The target is a Microlunatus protein of the polyketide cyclase / dehydrase and lipid transport family.

Target sequence: MSISTGPSLTAIEAETFIRADPARIAAALADPAWQAQWAGGLRLLPYDDRGVEGVRAVVTGLLTGSCEWWIEARPGGGAVIHFWLRTRPPRRDWLRNGPLAGRRDLLHRRNAGRRWRTAMFGLKDELEGSTAFPARTRGSS

Starting minibinder: MSFRRRWKRFLKKGNDAESVIRFVKYLIKVIRQLIEISGGNADVEEIIEVIETLIEDHLEEQEAQQ

Backbone model:
């Protein structure tokens, strides 16, 4: 076994600004139903939960690695959410499938990243309030 | 400056001895969770992978503090 931080770890990063109270953001990110939107097929094992500041977790399941998010409160209100997902092929997949495991890791990681971004857009829309054009006050008589 | 560096500064607490204790705490917490979600039948290979992941995260954290 090699204890190395070499190029075998591959990461994706994302940033999203949400104009909402960091506590609301933190609660939403911790919600299992919300997490299911991006982390399907993965198991998140949180080990460093700092509440409104963020979370670090180990990832197992279809991928092996770690996941982090940091909620950086902004002076003018709202927060920037920084997300990292670092993965490598699960050992069983590597032993069983060799180089194919690398491709599977890439595909699953990209899928998780894409789903994270989609889920974040939905959350941003929800927490910043209605973005629908309501039938605005029609000045009804 | 990289936002990862800023985040790691928020994560930093205490001296080297405190860092090792924190790492052991994290390791126990993750292994406990893995055993619980596996119904007591955690896969040995999965446990090894979890340990490897935490070691790598710990080493990266130490390196970033240079």
């Amino acid at each position: 076994m090699s204890i190395s931080t070499g190029p075998s770890l591959t990461a994706i990063e994302a940033e999203t600004f949400i104009r909402a109270d960091p506590a609301r953001i933190a609660a939403a990110l911790a919600d299992p139903a919300w997490q299911a939107q991006w982390a399907g097929g993965l198991r998140l094992l949180p080990y460093d939960d700092r509440g409104v500041e963020g979370v670090r977790a180990v990832v197992t399941g279809l991928l092996t690695g770690s996941c982090e998010w940091w909620i950086e409160a902004r002076p003018g209100g709202g927060a920037v959410i920084h997300f990292w997902l670092r993965t490598r092929p699960p050992r069983r997949d590597w032993l069983r499938n060799g180089p194919l495991a690398g491709r599977r890791d890439l595909l699953h990681r990209r899928n998780a990243g894409r789903r994270w971004r989609t889920a974040m857009f939905g959350l941003k829309d929800e927490l910043e309030g209605s973005t629908a054009f309501p039938a605005r006050t029609r000045g009804s008589s | 400056m990289s936002f990862r560096r800023r985040w790691k500064r928020f994560l930093k607490k205490g001296n080297d001895a405190e860092s090792v204790i924190r790492f052991v705490k994290y390791l126990i917490k993750v292994i406990r969770q893995l055993i619980e979600i596996s119904g007591g039948n955690a896969d040995v290979e999965e446990i090894i992978e979890v340990i490897e992941t935490l070691i790598e995260d710990h080493l990266e954290e130490q390196e970033a503090q240079q």

All structures and outcomes here are computed rather than measured, and real binding may differ.

Does Arg4Glu/Leu54Tyr strengthen the binder's hold on the target? No, predicted binding gets weaker, and the starting design remains the reference, our best so far. In binder helix 1, Glu4 trades a salt bridge with target Glu68 for one with Arg86. In helix 3, Tyr54 meets target Tyr47 and Val58 as leucine did, but other contacts along that helix disappear. The larger ring may shift it, though either mutation could be responsible.

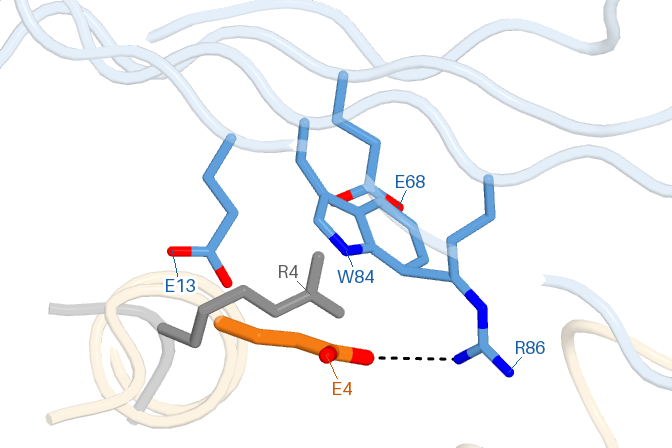
Arg4Glu, with the old side chain gray, the new one orange, and target Glu68, Trp84 and Arg86 blue. These views use one predicted model apiece and draw its polar contacts as dashes; a bond that most other predictions lack is treated as absent in the text.

If we introduce Glu52Leu/Asp57Asn, should the binder improve? No, expect no meaningful change. In helix 3, Leu52 gains contact with target Arg91, while neutral Asn57 gives up hydrogen bonds to target Tyr47 and Ser66 and a salt bridge with Arg86. Removing a negative charge near target Glu68 may offset those losses.

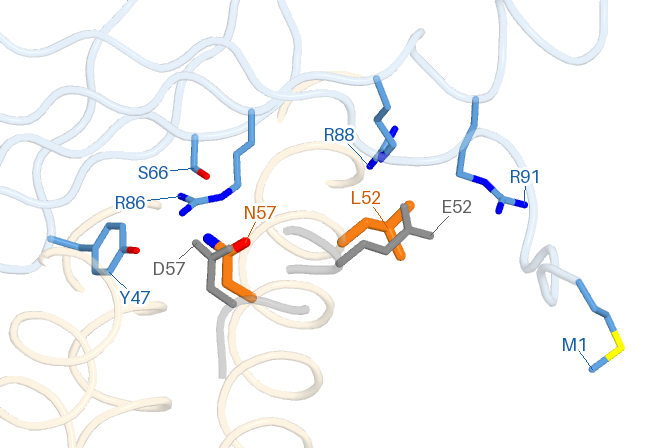
Asp57Asn and Glu52Leu with target Tyr47, Ser66, Arg86 and Arg91.

Does the Thr53Ser/Glu61Phe variant retain, exceed or fall short of the reference's binding? It is predicted to retain it. In helix 3, the smaller Ser53 still touches target Gly65 but leaves Ser66. Phe61 lies against target Arg56 where glutamate formed a salt bridge, so packing may substitute for charge pairing.

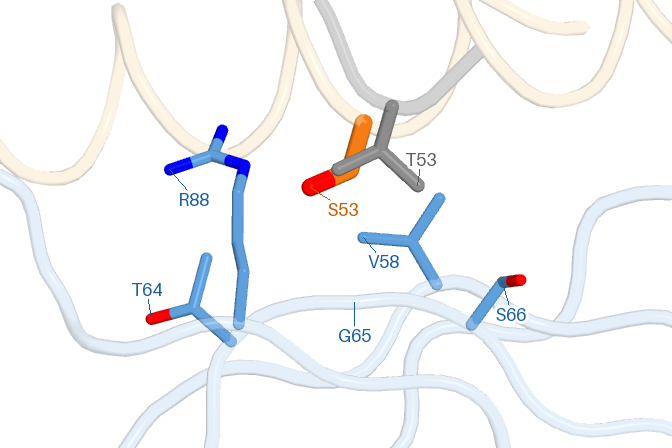
Thr53Ser beside target Thr64, Gly65 and Ser66.

Is Glu49Lys/Leu54Phe affinity-enhancing, affinity-reducing or affinity-neutral? Strongly affinity-reducing, by prediction. Binder Glu49 hydrogen-bonds to target Thr64 and the Arg91 backbone, whereas Lys49 keeps only contact with Pro90. Neighbouring salt bridges to target Arg91 and Arg92 also vanish, suggesting that positive charge suits this patch poorly. Phe54 keeps leucine's partners, but as another ring at that position it may share the blame.

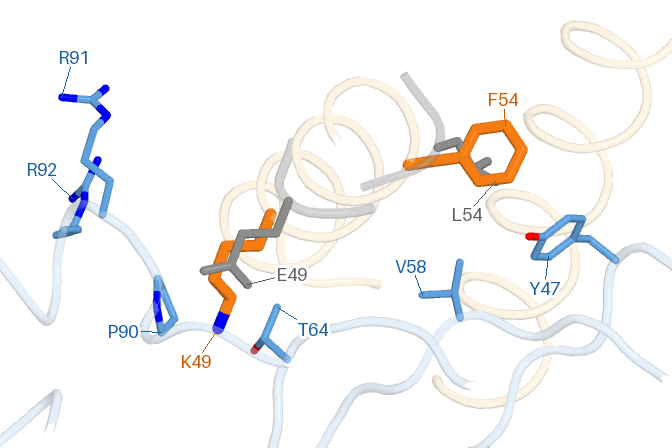
Glu49Lys and Leu54Phe with target Tyr47, Val58, Thr64, Pro90 and Arg91.

Does Tyr26Trp/Glu45Thr tighten the binder's grip? No, modelled binding stays roughly where it was. In helix 2, Trp26 hydrogen-bonds to the backbone of target Tyr47 in place of Asp48, and reaches Arg56. In helix 3, Thr45 still touches target Arg91 but cannot form a salt bridge. The gains and losses may cancel.

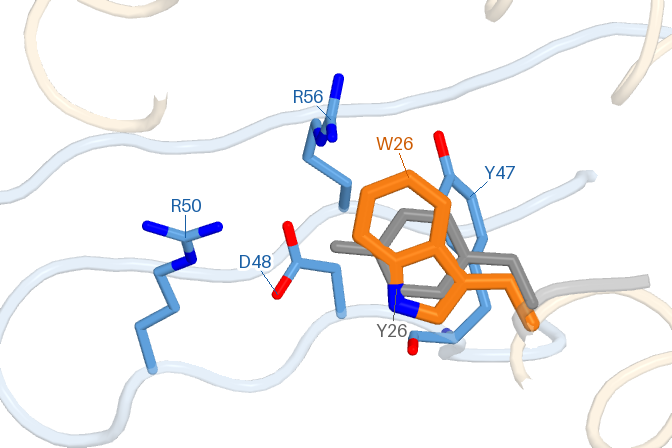
Tyr26Trp among target Tyr47, Asp48, Arg50 and Arg56.

Should we expect Gln33Glu/Glu56Pro/Glu60Asn to help? No, expect a steep decline. In the reference, Gln33 in helix 2 hydrogen-bonds to the backbone of target Pro46, while Glu56 and Glu60 in helix 3 pair with target Arg88 and Arg86. The variant cannot be placed reliably, so its contacts are unknown. Proline may disrupt the helix, glutamate lacks glutamine's hydrogen-bond donor, and the lost charges could also matter.

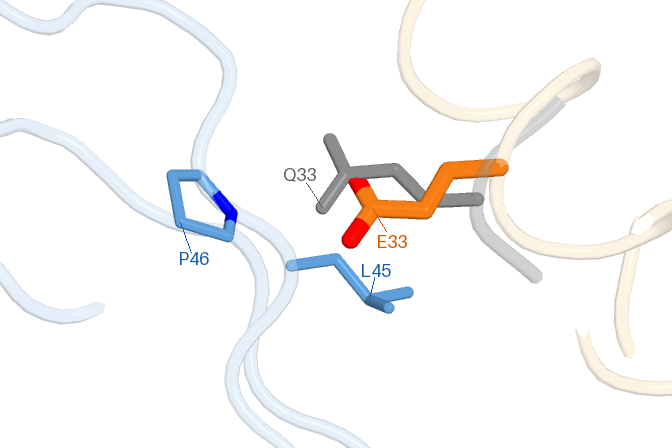
Gln33Glu beside target Leu45 and Pro46.

Does Leu11Phe/Glu49Ser match, beat or trail the reference? It about matches it in predicted binding. In the loop after helix 1, Phe11 adds contact with target Asp48 but loses a backbone hydrogen bond to Arg50. The short Ser49 only grazes target Thr64 and Arg91, so glutamate's hydrogen bonds seem dispensable, unless Phe11 compensates.

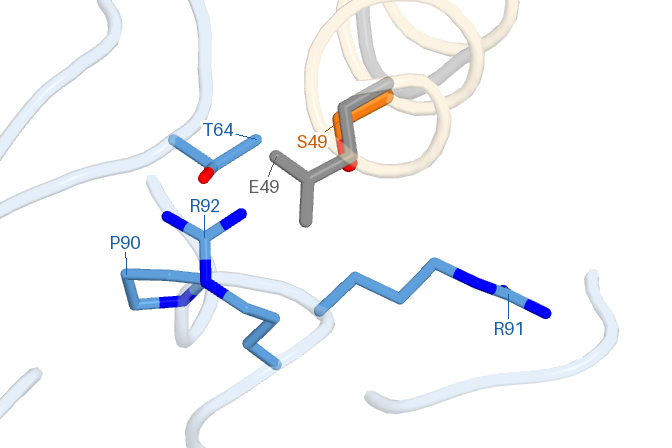
Glu49Ser with target Thr64, Pro90 and Arg91.

How should we classify the effect of Val30Phe/Glu60Asp on affinity? As a large predicted loss, with no dependable bound structure. Binder Val30, in helix 2, nestles among target Leu45, Tyr47 and Val58, where a phenyl ring plausibly cannot fit. Shortening binder Glu60 might also strain its salt bridge with target Arg86.

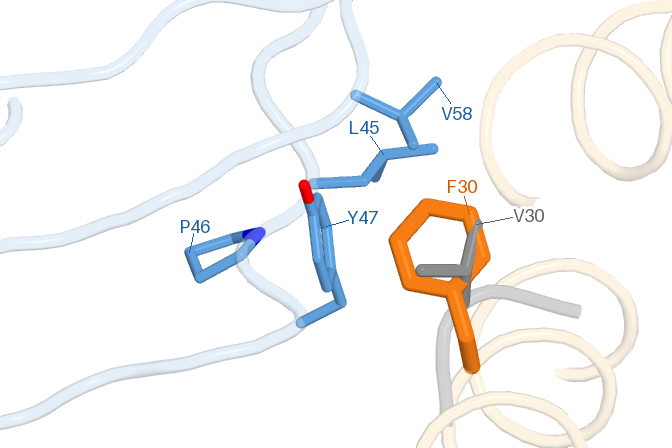
Val30Phe among target Leu45, Tyr47 and Val58.

Does Trp7Phe/Glu49Asp strengthen the hold on the target? Yes, predicted binding strengthens, and this variant becomes the reference. In helix 1, Phe7 loses tryptophan's hydrogen bond to target Glu68 but rests against Glu68 and Trp70. Asp49 preserves glutamate's contacts and adds a backbone hydrogen bond to target Arg88, which binder Thr53 now also bonds to. The shorter acid may seat helix 3 more snugly, but neither mutation is tested alone.

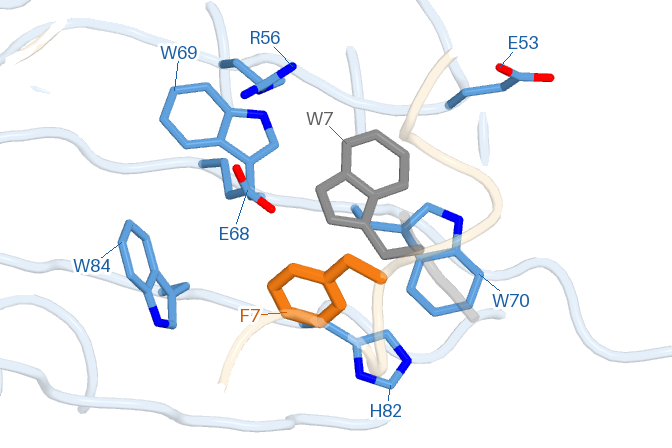
Trp7Phe with target Glu53, Glu68 and Trp70.

If we add Glu45Gln/Glu46Ser/Leu54Tyr, should the binder improve? No, expect a large decline. In helix 3, Gln45 loses the salt bridge with target Arg91. Ser46 abandons target Arg43 and Thr60 for a hydrogen bond to Arg92, and Tyr54 keeps target Tyr47 but loses Val58. Both the missing charges and the ring at position 54 are plausible causes.

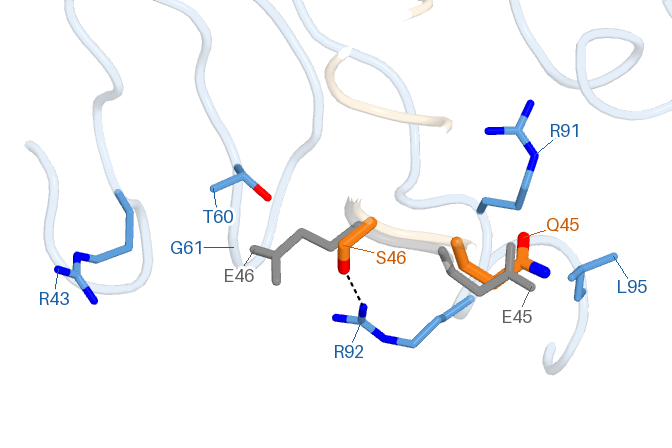
Glu45Gln and Glu46Ser with target Arg43, Thr60, Arg91 and Arg92.

Does Val30Ile/Glu46Met/Asp57Gln retain, exceed or fall short of the reference's binding? It falls short in the prediction. Ile30 keeps valine's partners, and Gln57 exchanges the salt bridge with target Arg86 for a hydrogen bond to Glu68. Met46 touches target Thr60 but no longer bonds to it or pairs with Arg43. This further decline without binder Glu46 suggests that the acid matters.

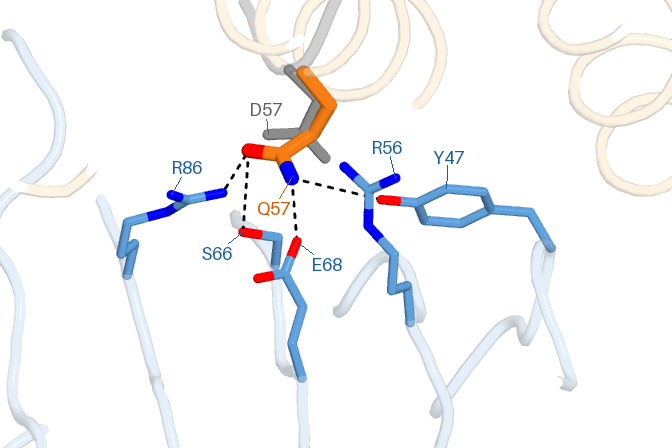
Asp57Gln among target Tyr47, Ser66, Glu68 and Arg86.

Does Arg6Leu/Asp43Asn/Glu61Asp count as enhancing, reducing or neutral? Neutral for computed affinity. Arg6 in helix 1 only brushes the target in the reference, and Leu6 makes no lasting contact. Asn43, in the loop before helix 3, loses the salt bridge with target Arg92, while Asp61 keeps the one with Arg56. A new pairing of binder Asp49 with target Arg91 may compensate.

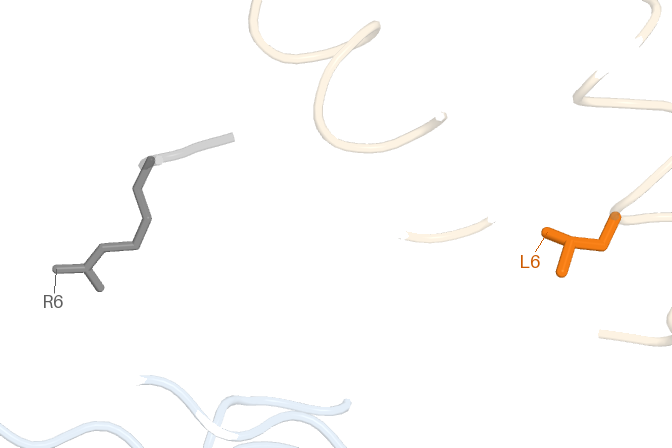
Arg6Leu, with the old binder laid onto the new pose and no target residue close enough to draw.

Does Val50Ala/Thr53Ile make the binder hold more firmly? No, predicted binding hardly moves. In helix 3, Ala50 largely withdraws from target Val58. Ile53 loses the hydrogen bond to target Arg88 but spreads over Leu9, Thr64, Gly65 and Ser66, perhaps replacing the packing lost one turn away.

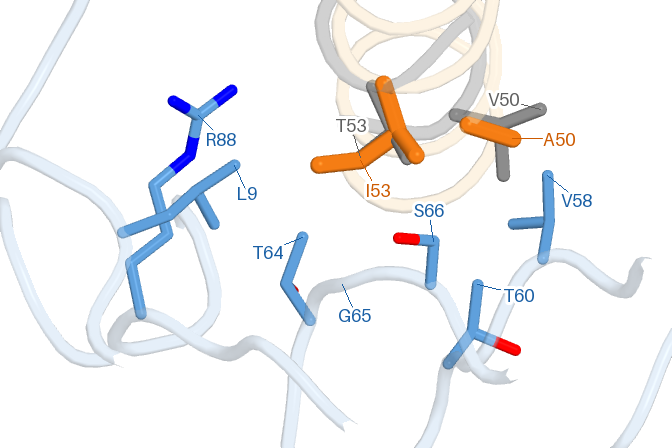
Thr53Ile and Val50Ala with target Leu9, Val58, Gly65, Ser66 and Arg88.

Would Phe7Arg/Glu56Asn improve the design? No, expect much the same result. Arg7 leaves target Trp70 for Trp84 and pairs with Glu68, although it also approaches the positive Arg56. Asn56 swaps a salt bridge with target Arg88 for contact with Ile3. These exchanges appear to balance.

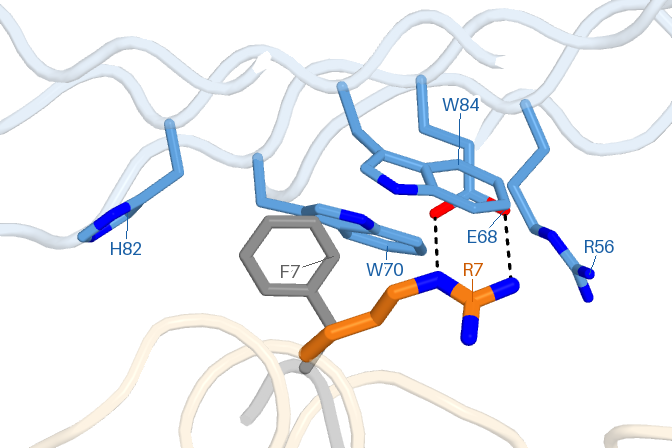
Phe7Arg among target Arg56, Glu68, Trp70 and Trp84.

Where does Asp49Gln/Val50Phe stand against the reference? Its predicted binding falls far short, and no trustworthy bound arrangement emerges. Gln49 removes the charge beside target Arg91, but uncharged serine was tolerated there earlier. Crowding is therefore the likelier explanation, with Phe50 placing a ring where valine meets target Val58.

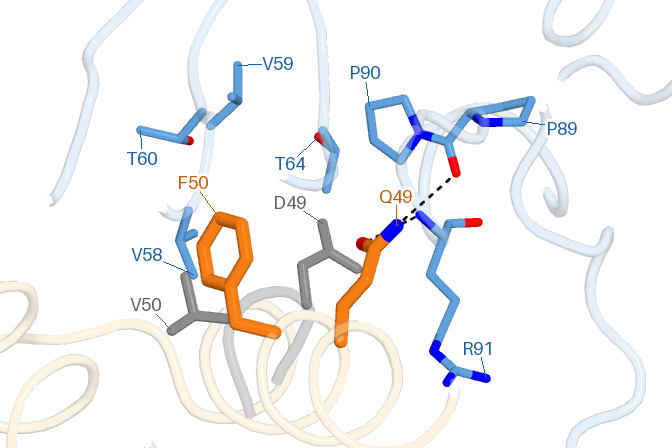
Asp49Gln and Val50Phe with target Val58, Thr60, Thr64 and Arg91.

Is Lys8Leu/Phe10Lys/Tyr26Arg affinity-enhancing, affinity-reducing or affinity-neutral? It is predicted to enhance affinity, and these mutations join Trp7Phe/Glu49Asp in the reference. In helix 1, Leu8 settles against target Trp70 where lysine had no stable partner, while Lys10 gives up phenylalanine's contacts with target Arg50 and Gly54. Arg26 turns a hydrogen bond with target Asp48 into a salt bridge and still lies along Tyr47, despite nearby Arg56. Burying more of Trp70 and pairing with Asp48 could both help, but their shares cannot be separated.

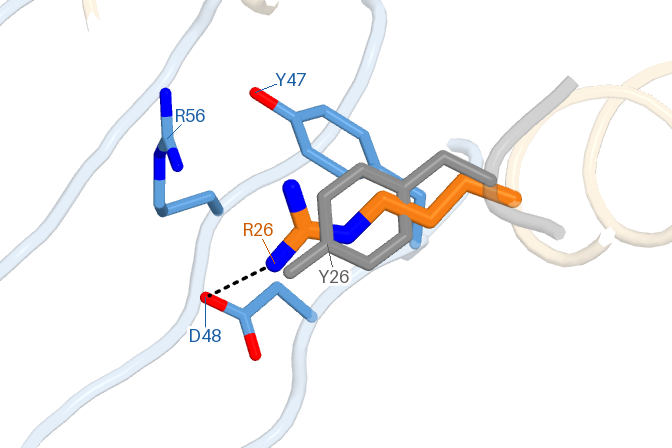
Tyr26Arg beside target Tyr47, Asp48 and Arg56.

Does Lys13Pro/Ile37Leu/Glu45Asp strengthen binding? No, modelled binding weakens. Binder loop position 13 has no steady target contact before or after, Leu37 in helix 2 still meets target Arg43, and Asp45 keeps the bridge to target Arg91 while leaving Leu95. These local changes explain little. Binder Phe3 and Phe7 lose some packing, so proline may be repositioning helix 1.

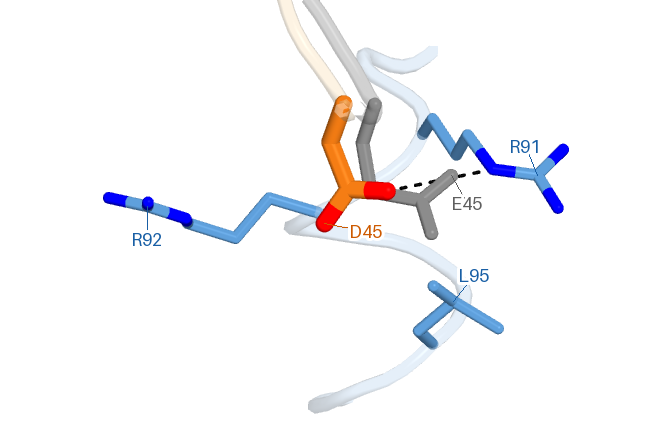
Glu45Asp with target Arg91, Arg92 and Leu95.

If we introduce Leu11Gly/Ile37Leu/Asp57Ala, should we anticipate a gain? No, expect no real change. Gly11 loses contact with target Arg56 and Trp70, and Leu37 again stays against target Arg43. Ala57 sheds aspartate's bonds to target Tyr47, Ser66 and Arg86, but escapes the like charge of Glu68 and makes a backbone hydrogen bond to Arg56. As the asparagine variant suggested, binder Asp57 may contribute less than its contacts imply.

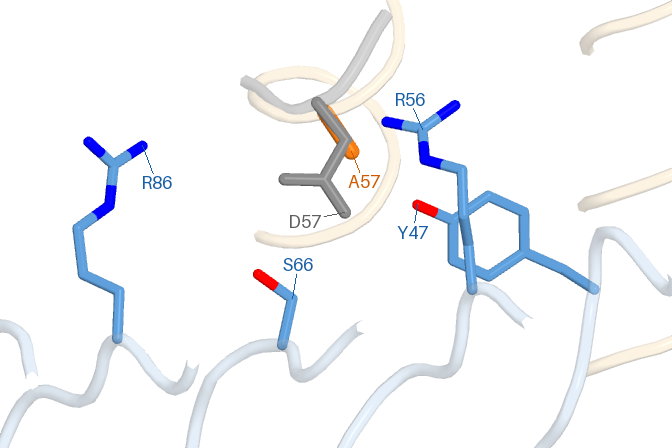
Asp57Ala among target Tyr47, Arg56, Ser66 and Arg86.

Does Arg6His/Leu8Ile/Val50Ile equal, surpass or trail the reference? It trails in predicted binding. His6 trades a salt bridge with target Glu72 for contact with Trp70, which Ile8 leaves. Binder Phe7 moves from target Glu72 and His82 toward Arg50, Gly54 and Arg56. Ile50 still meets target Val58, so the cost may lie in the rearranged helix 1, although extra bulk at position 50 could contribute.

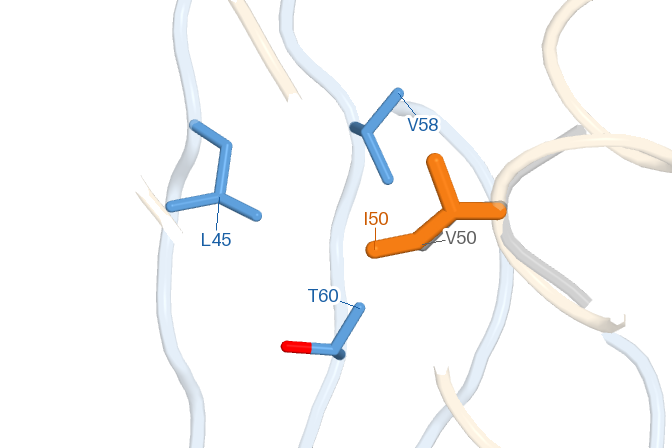
Val50Ile with target Leu45, Val58 and Thr60.

Which design comes out best overall? It is the one carrying Trp7Phe/Lys8Leu/Phe10Lys/Tyr26Arg/Glu49Asp, which is predicted to bind far better than the start.

Final sequence: MSFRRRFLRKLKKGNDAESVIRFVKRLIKVIRQLIEISGGNADVEEIIDVIETLIEDHLEEQEAQQ

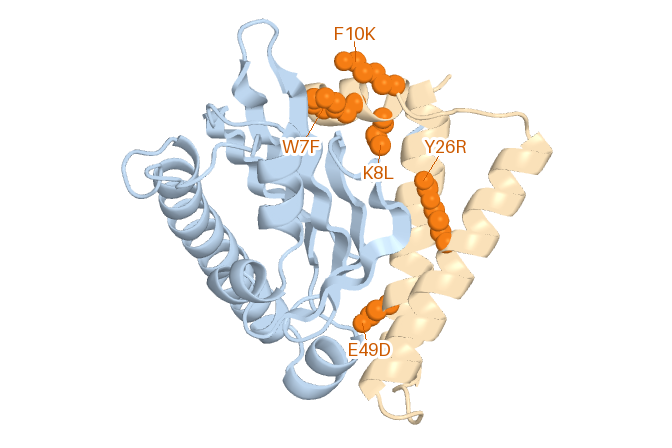
The final complex, with the target pale blue, the binder pale orange and the side chains that differ from the start as orange spheres.

So what does this target want from a binder? On helix 1, the predictions favor a hydrophobic face, with Phe3, Phe7, Leu8 and the adjoining Leu11 gathered around target Trp70, although positions 7 and 11 accept quite different residues. On helix 2, they favor Arg26 facing target Asp48 and a compact Val30 against target Leu45, Tyr47 and Val58. Binder Val50 and Leu54 cover the same patch from helix 3.

Around that patch, the predictions favor acids facing the target's arginines, particularly binder Glu46 at target Arg43 and Thr60, and the short Asp49 near target Arg91. Charge seems more negotiable at binder positions 43, 45, 57 and 61. They disfavor variants with aromatic rings at 30, 50 or 54, lysine at 49, no acid at 46, or proline at 13 or 56. Each of these preferences is inferred from mutations made in combination.